# Side-chain choices in a minibinder against acylphosphatase

The binder covered a largely helical surface of an acylphosphatase from Endopterygota, where aromatic and aliphatic side chains lay among charged and polar ones, bordered by loops.

Target sequence: MGTEDPNTLSSVEFEVYGQVQGCYFTKYCKELAEQLNIGGWVKNTKKGTIVGKIQGTKVSMDHMVDWLSTTGSPGCKIEKCDLTNWEYLVRPDYRDFSIRF

The starting design was a 91-residue minibinder that met this surface with its first two helices.

Starting sequence: SEENLSEEERHELAWRLFEALERAGRKMLRRGMSRARVRRLSAEVFFEIITLHKKGKLSRRAFKRALRRKARRSPRGRRFFEEVLREVEGQ

All structures and outcomes here came from computational prediction rather than from measurement. Each variant was made from the best design so far and compared with it, and mutations were carried forward only where stated.

## 1. H11S/K54T

In helix 1, binder H11 touched target Y24, Y28 and P74 and hydrogen-bonded to Y28. In helix 2, K54 lay against target T71 and P74 and hydrogen-bonded to the T71 backbone. Modelled with the target, the H11S/K54T variant was seemingly a much weaker binder. No reliable binding arrangement emerged. Both shorter side chains may have fallen short of their partners, although their effects could not be separated.

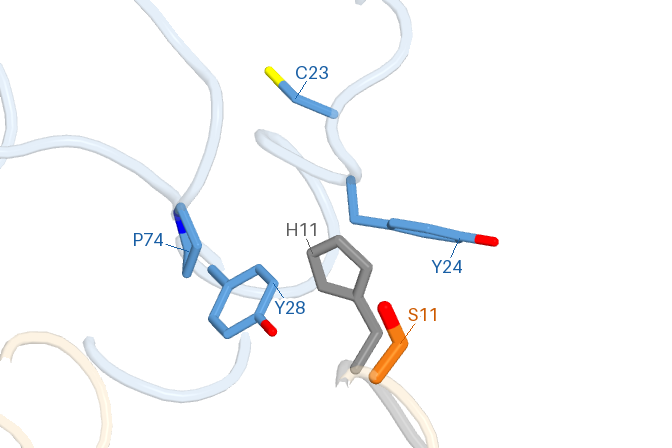
H11S overlaid on the earlier pose, with the old side chain gray, the new one orange and target C23, Y24, Y28 and P74 blue. Throughout, dashed lines are the polar contacts of just the one model drawn; the discussion ignores those that don't recur across predictions.

## 2. E8D/F46A

Binder E8 touched and hydrogen-bonded to target Y24, while F46 rested against target E31, L32 and W67. With E8D/F46A, the binder likely ranked far below the starting design, and its placement was uncertain. Aspartate has less reach than glutamate and alanine lacks a ring, so either mutation could have been responsible.

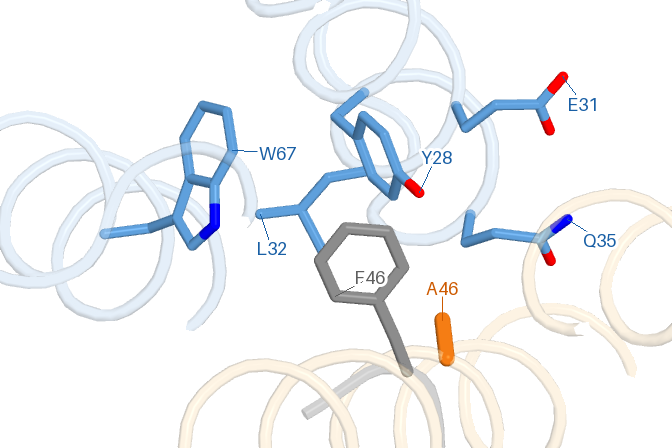
F46A beside target Y28, E31, L32, Q35 and W67.

## 3. H11Y/E22Y

Binder H11 bridged target Y24, Y28 and P74, whereas E22 sat near the like charges of target E31 and E34. With H11Y/E22Y, the binder was predicted to grip the target far worse. The modelled complex was too uncertain to interpret. Tyrosine may have been too bulky at position 11, masking any benefit from removing the charge at 22.

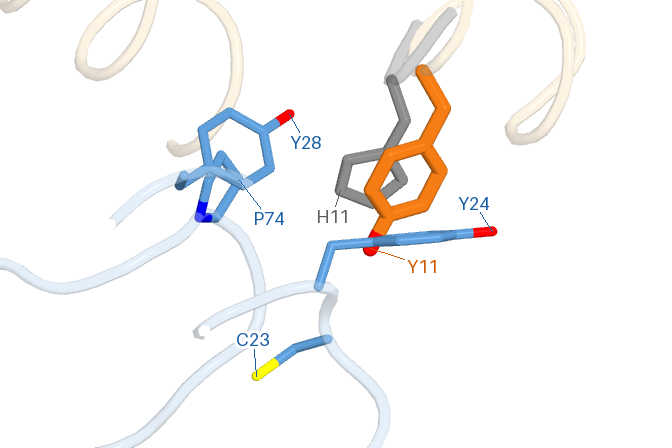
H11Y overlaid on the earlier pose, with target C23, Y24, Y28 and P74.

## 4. F18M

Binder F18, in helix 1, lay against target Y28 and E31. Engineered into the starting design, F18M tightened predicted binding and was carried forward. Methionine kept both contacts, and its backbone gained a hydrogen bond to target Q35. A flexible side chain perhaps let the helix settle more comfortably than the rigid ring had.

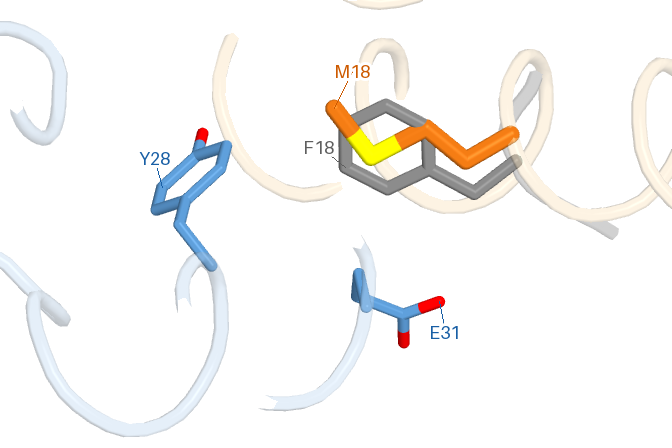
F18M beside target Y28 and E31.

## 5. H11V/E22Q

Binder H11 still hydrogen-bonded to target Y28 and touched Y24 and P74, while binder E22 lay near target E34. Against the best design so far, the computed outcome of H11V/E22Q was strongly negative for binding. The binder found no dependable position. Valine cannot make histidine's side-chain hydrogen bond and suits helices less well, which made it the likelier cause, though it was not tested alone.

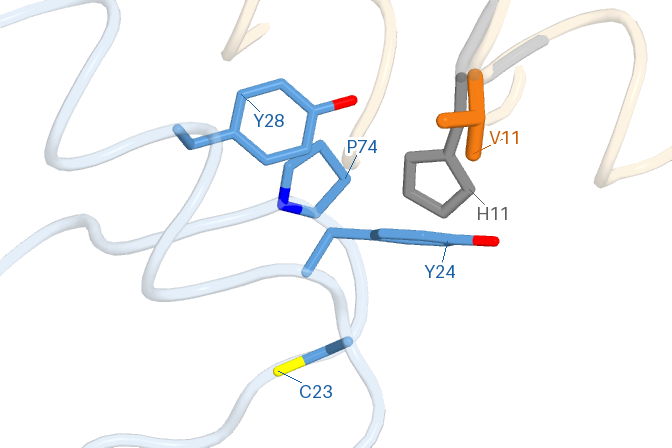
H11V overlaid on the earlier pose, with target C23, Y24, Y28 and P74.

## 6. I50V

Binder I50, in helix 2, touched target Y28 and P74. In the modelled complex, the I50V variant appeared to be a much weaker binder. Valine retained both partners, so the contacts did not explain the loss. One possibility was that removing a single methyl group loosened a snug hydrophobic fit.

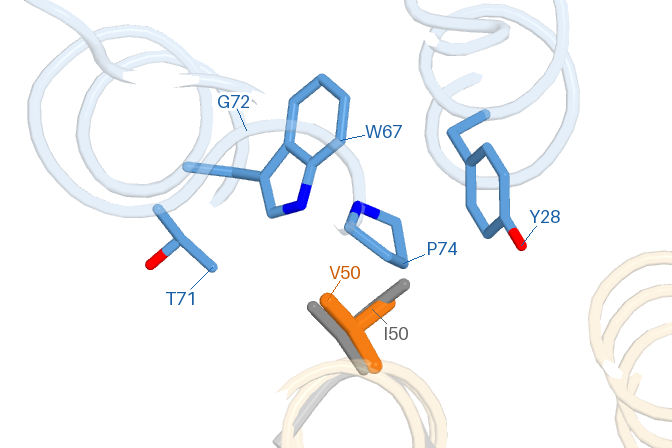
I50V beside target Y28, W67, T71, G72 and P74.

## 7. R39E

In the best design so far, R39 of helix 2 leaned on target L36. With R39E, the binder likely ranked above that design, and the mutation was kept alongside F18M. Glutamate preserved the L36 contact and added a hydrogen bond to target S60. A carboxylate is a good acceptor for a serine hydroxyl, which plausibly accounted for the gain.

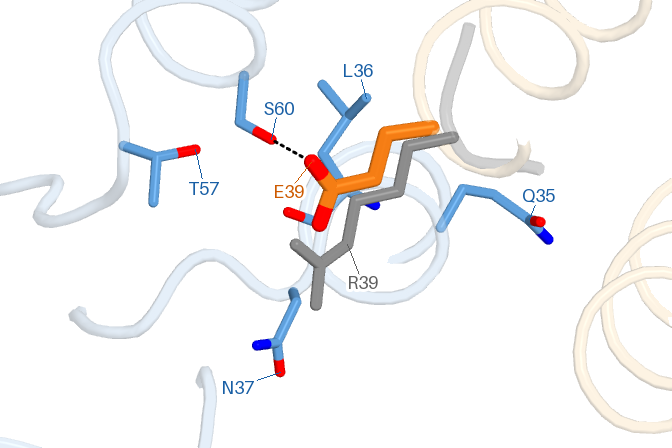
R39E beside target Q35, L36, N37, T57 and S60.

## 8. I50H

Binder I50 offered a hydrocarbon surface to the rings of target Y28 and P74. With I50H, the binder was expected to hold the target far less well. It could not be placed with confidence. A flat, polar imidazole was probably a poor substitute for the branched, nonpolar isoleucine.

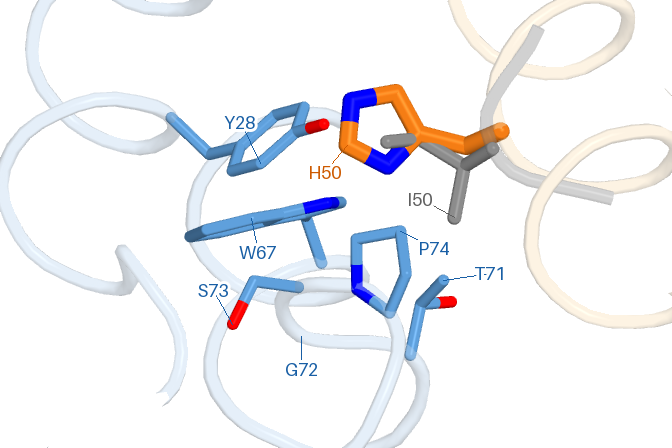
I50H beside target Y28, W67, T71, G72, S73 and P74.

## 9. W15L/F46W

Binder W15, in helix 1, covered target Y24, K27 and Y28, and F46 met target E31, L32 and W67. Introduced into the best design so far, W15L/F46W greatly loosened predicted binding. L15 kept the same partners, while W46 kept its own and added target Y28. The contacts alone therefore gave no explanation. Leucine may have covered too little surface, or tryptophan may have crowded its site.

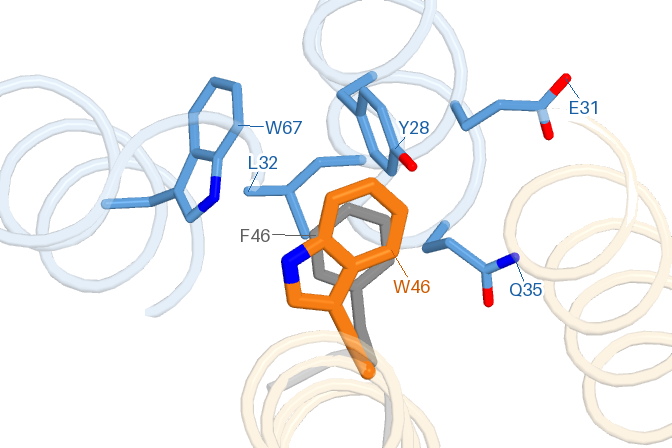
F46W beside target Y28, E31, L32, Q35 and W67.

## 10. K54H

Binder K54 stretched along target T71 and P74 and hydrogen-bonded to the T71 backbone. The computed effect of K54H on binding was sharply negative, and no trustworthy complex resulted. Histidine probably lacked the length and flexibility that let lysine bring a hydrogen-bond donor to the target backbone.

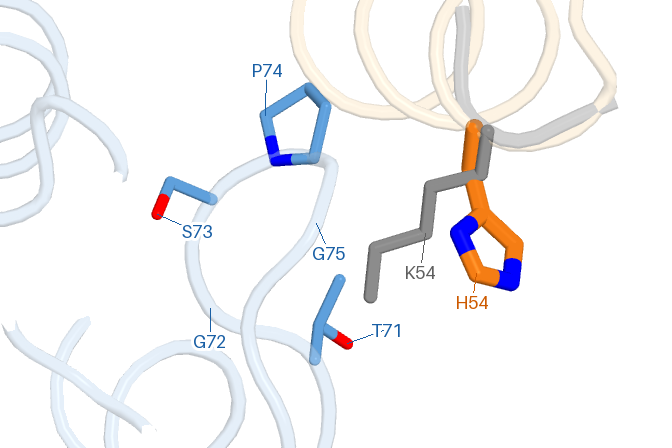
K54H overlaid on the earlier pose, with target T71, G72, S73, P74 and G75.

## 11. S42H/I50Y

In helix 2, binder S42 only grazed target Q35, while I50 sat against target Y28 and P74. As modelled, the S42H/I50Y variant seemed a far weaker binder. Its position on the target was unresolved. An oversized tyrosine would fit the earlier signs that position 50 needed a particular shape, but H42 could also have contributed.

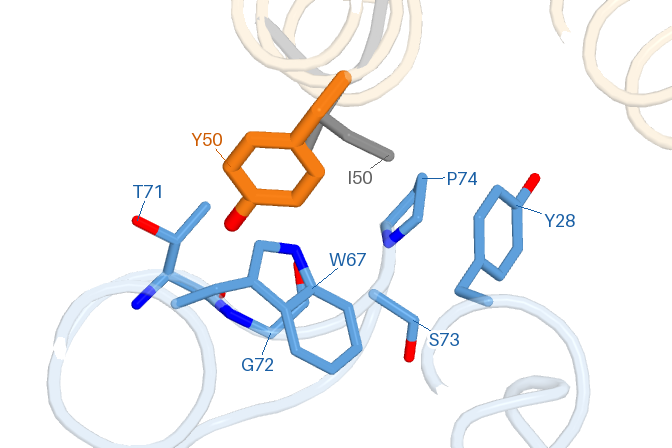
I50Y overlaid on the earlier pose, with target Y28, W67, T71, G72, S73 and P74.

## 12. H11Y

Binder H11, which touched target Y24, Y28 and P74 and hydrogen-bonded to Y28, was now changed alone. With H11Y, the binder likely ranked far below the best design so far. Y11 still touched both target tyrosines, but its hydrogen bond went to the P74 backbone instead. Binder E8 and W15 also lost contact with target Y24, including the hydrogen bond from E8. The larger ring apparently disturbed its neighbours at a cost the new bond could not repay.

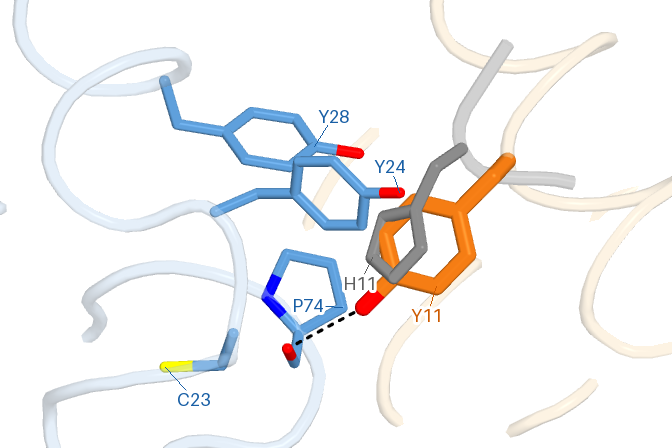
H11Y beside target C23, Y24, Y28 and P74.

## 13. R35P

Binder R35, early in helix 2, made only glancing contact with target N37. Built into the best design so far, R35P greatly weakened predicted binding. Proline made no consistent contact with the target, but so small a change in contacts hardly explained the result. Its constrained backbone may have altered the start of the helix and shifted the interface residues beyond it.

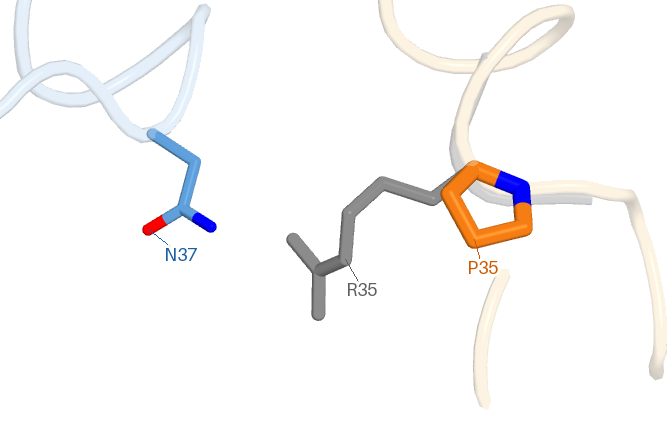
R35P beside target N37.

## 14. W15L

Binder W15 spread its indole over target Y24, K27 and Y28. Computed against the best design so far, W15L alone was strongly unfavorable for binding. Leucine reached the same residues, but binder E19 now lay near the like charge of target E31. That repulsion and the loss of a broad aromatic face were both plausible causes. W15L might thus have sufficed for the loss in variant 9, leaving the effect of F46W unknown.

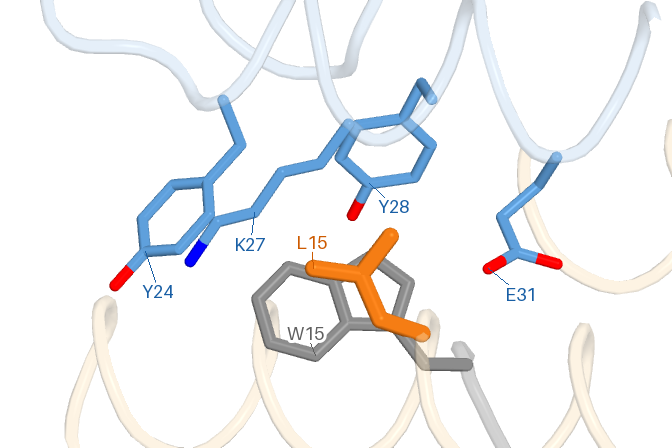
W15L beside target Y24, K27, Y28 and E31.

## 15. E39W/H53L

Binder E39 touched target L36 and hydrogen-bonded to S60, while binder H53, late in helix 2, rested on target P74. With E39W/H53L, the binder's predicted grip was far worse. No convincing bound arrangement was obtained. Tryptophan could not replace glutamate as a hydrogen-bond acceptor, and leucine may have fitted the proline less well, but neither mutation was isolated.

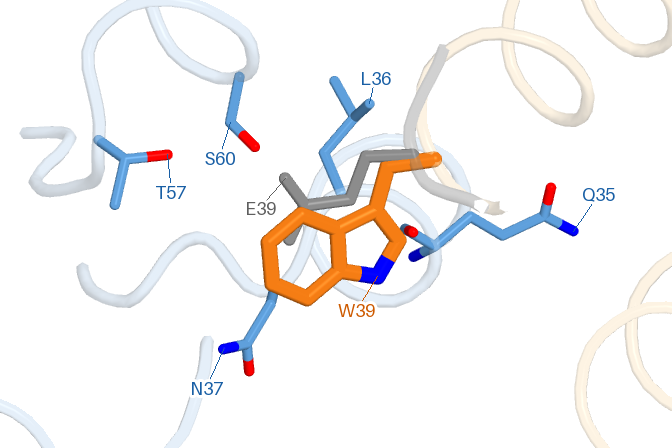
E39W beside target Q35, L36, N37, T57 and S60.

## 16. F46E

Binder F46 nestled against target E31, L32 and W67. Placed in the best design so far, F46E severely loosened predicted binding and left the complex poorly defined. Glutamate was probably doubly unsuitable, bringing a charge to the nonpolar L32 and W67 and a second acid close to E31.

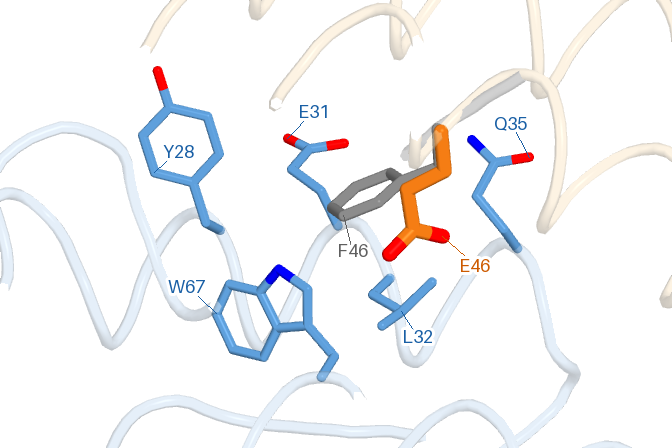
F46E overlaid on the earlier pose, with target Y28, E31, L32, Q35 and W67.

## 17. W15F/E22R

Binder W15 contacted target Y24, K27 and Y28, while E22 faced the acidic target residues E31 and E34. Compared with the best design so far, the computed outcome of W15F/E22R was positive for binding, and both mutations were kept. F15 retained tryptophan's partners and added target E31, and R22 formed salt bridges with E31 and E34. Turning repulsion into attraction while keeping an aromatic ring at 15 was a likely explanation, although neither mutation could be credited alone.

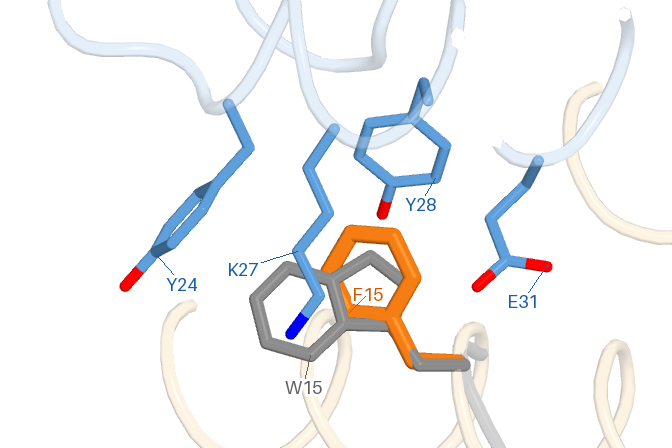
W15F beside target Y24, K27, Y28 and E31.

## What the target asked of a binder

The best design overall carried W15F/F18M/E22R/R39E. It was predicted to bind far better than the starting design, with a confidently modelled interface.

Final sequence: SEENLSEEERHELAFRLMEALRRAGRKMLRRGMSRARVERLSAEVFFEIITLHKKGKLSRRAFKRALRRKARRSPRGRRFFEEVLREVEGQ

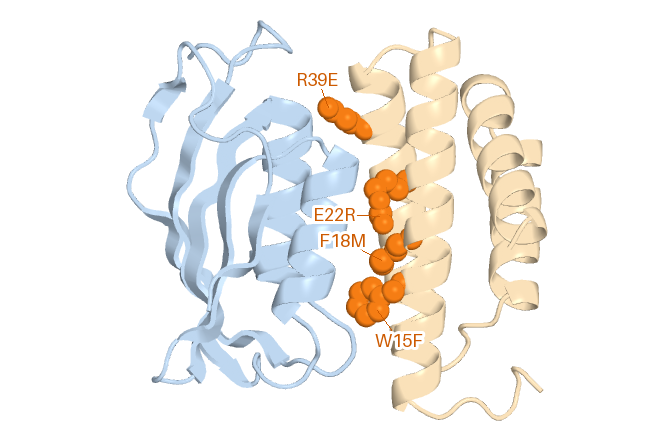
The final complex, with the target pale blue, the binder pale orange and the side chains that differ from the start as orange spheres.

The predictions favored a closely fitted core around target Y24, Y28 and P74. On the binder, this meant histidine at 11 to hydrogen-bond to Y28, an aromatic ring at 15, flexible methionine at 18 and isoleucine at 50. Beside them, phenylalanine at 46 covered target L32 and W67, and lysine at 54 reached the target T71 backbone.

At the margins, the predictions favored complementary polar groups: glutamate at 39 for target S60 and, tested only together with F15, arginine at 22 for target E31 and E34. They argued against tyrosine at 11, leucine at 15, proline at 35, an acid at 46, a smaller or polar residue at 50 and histidine at 54. Even a substitution that kept the same partners could cost much of the predicted binding.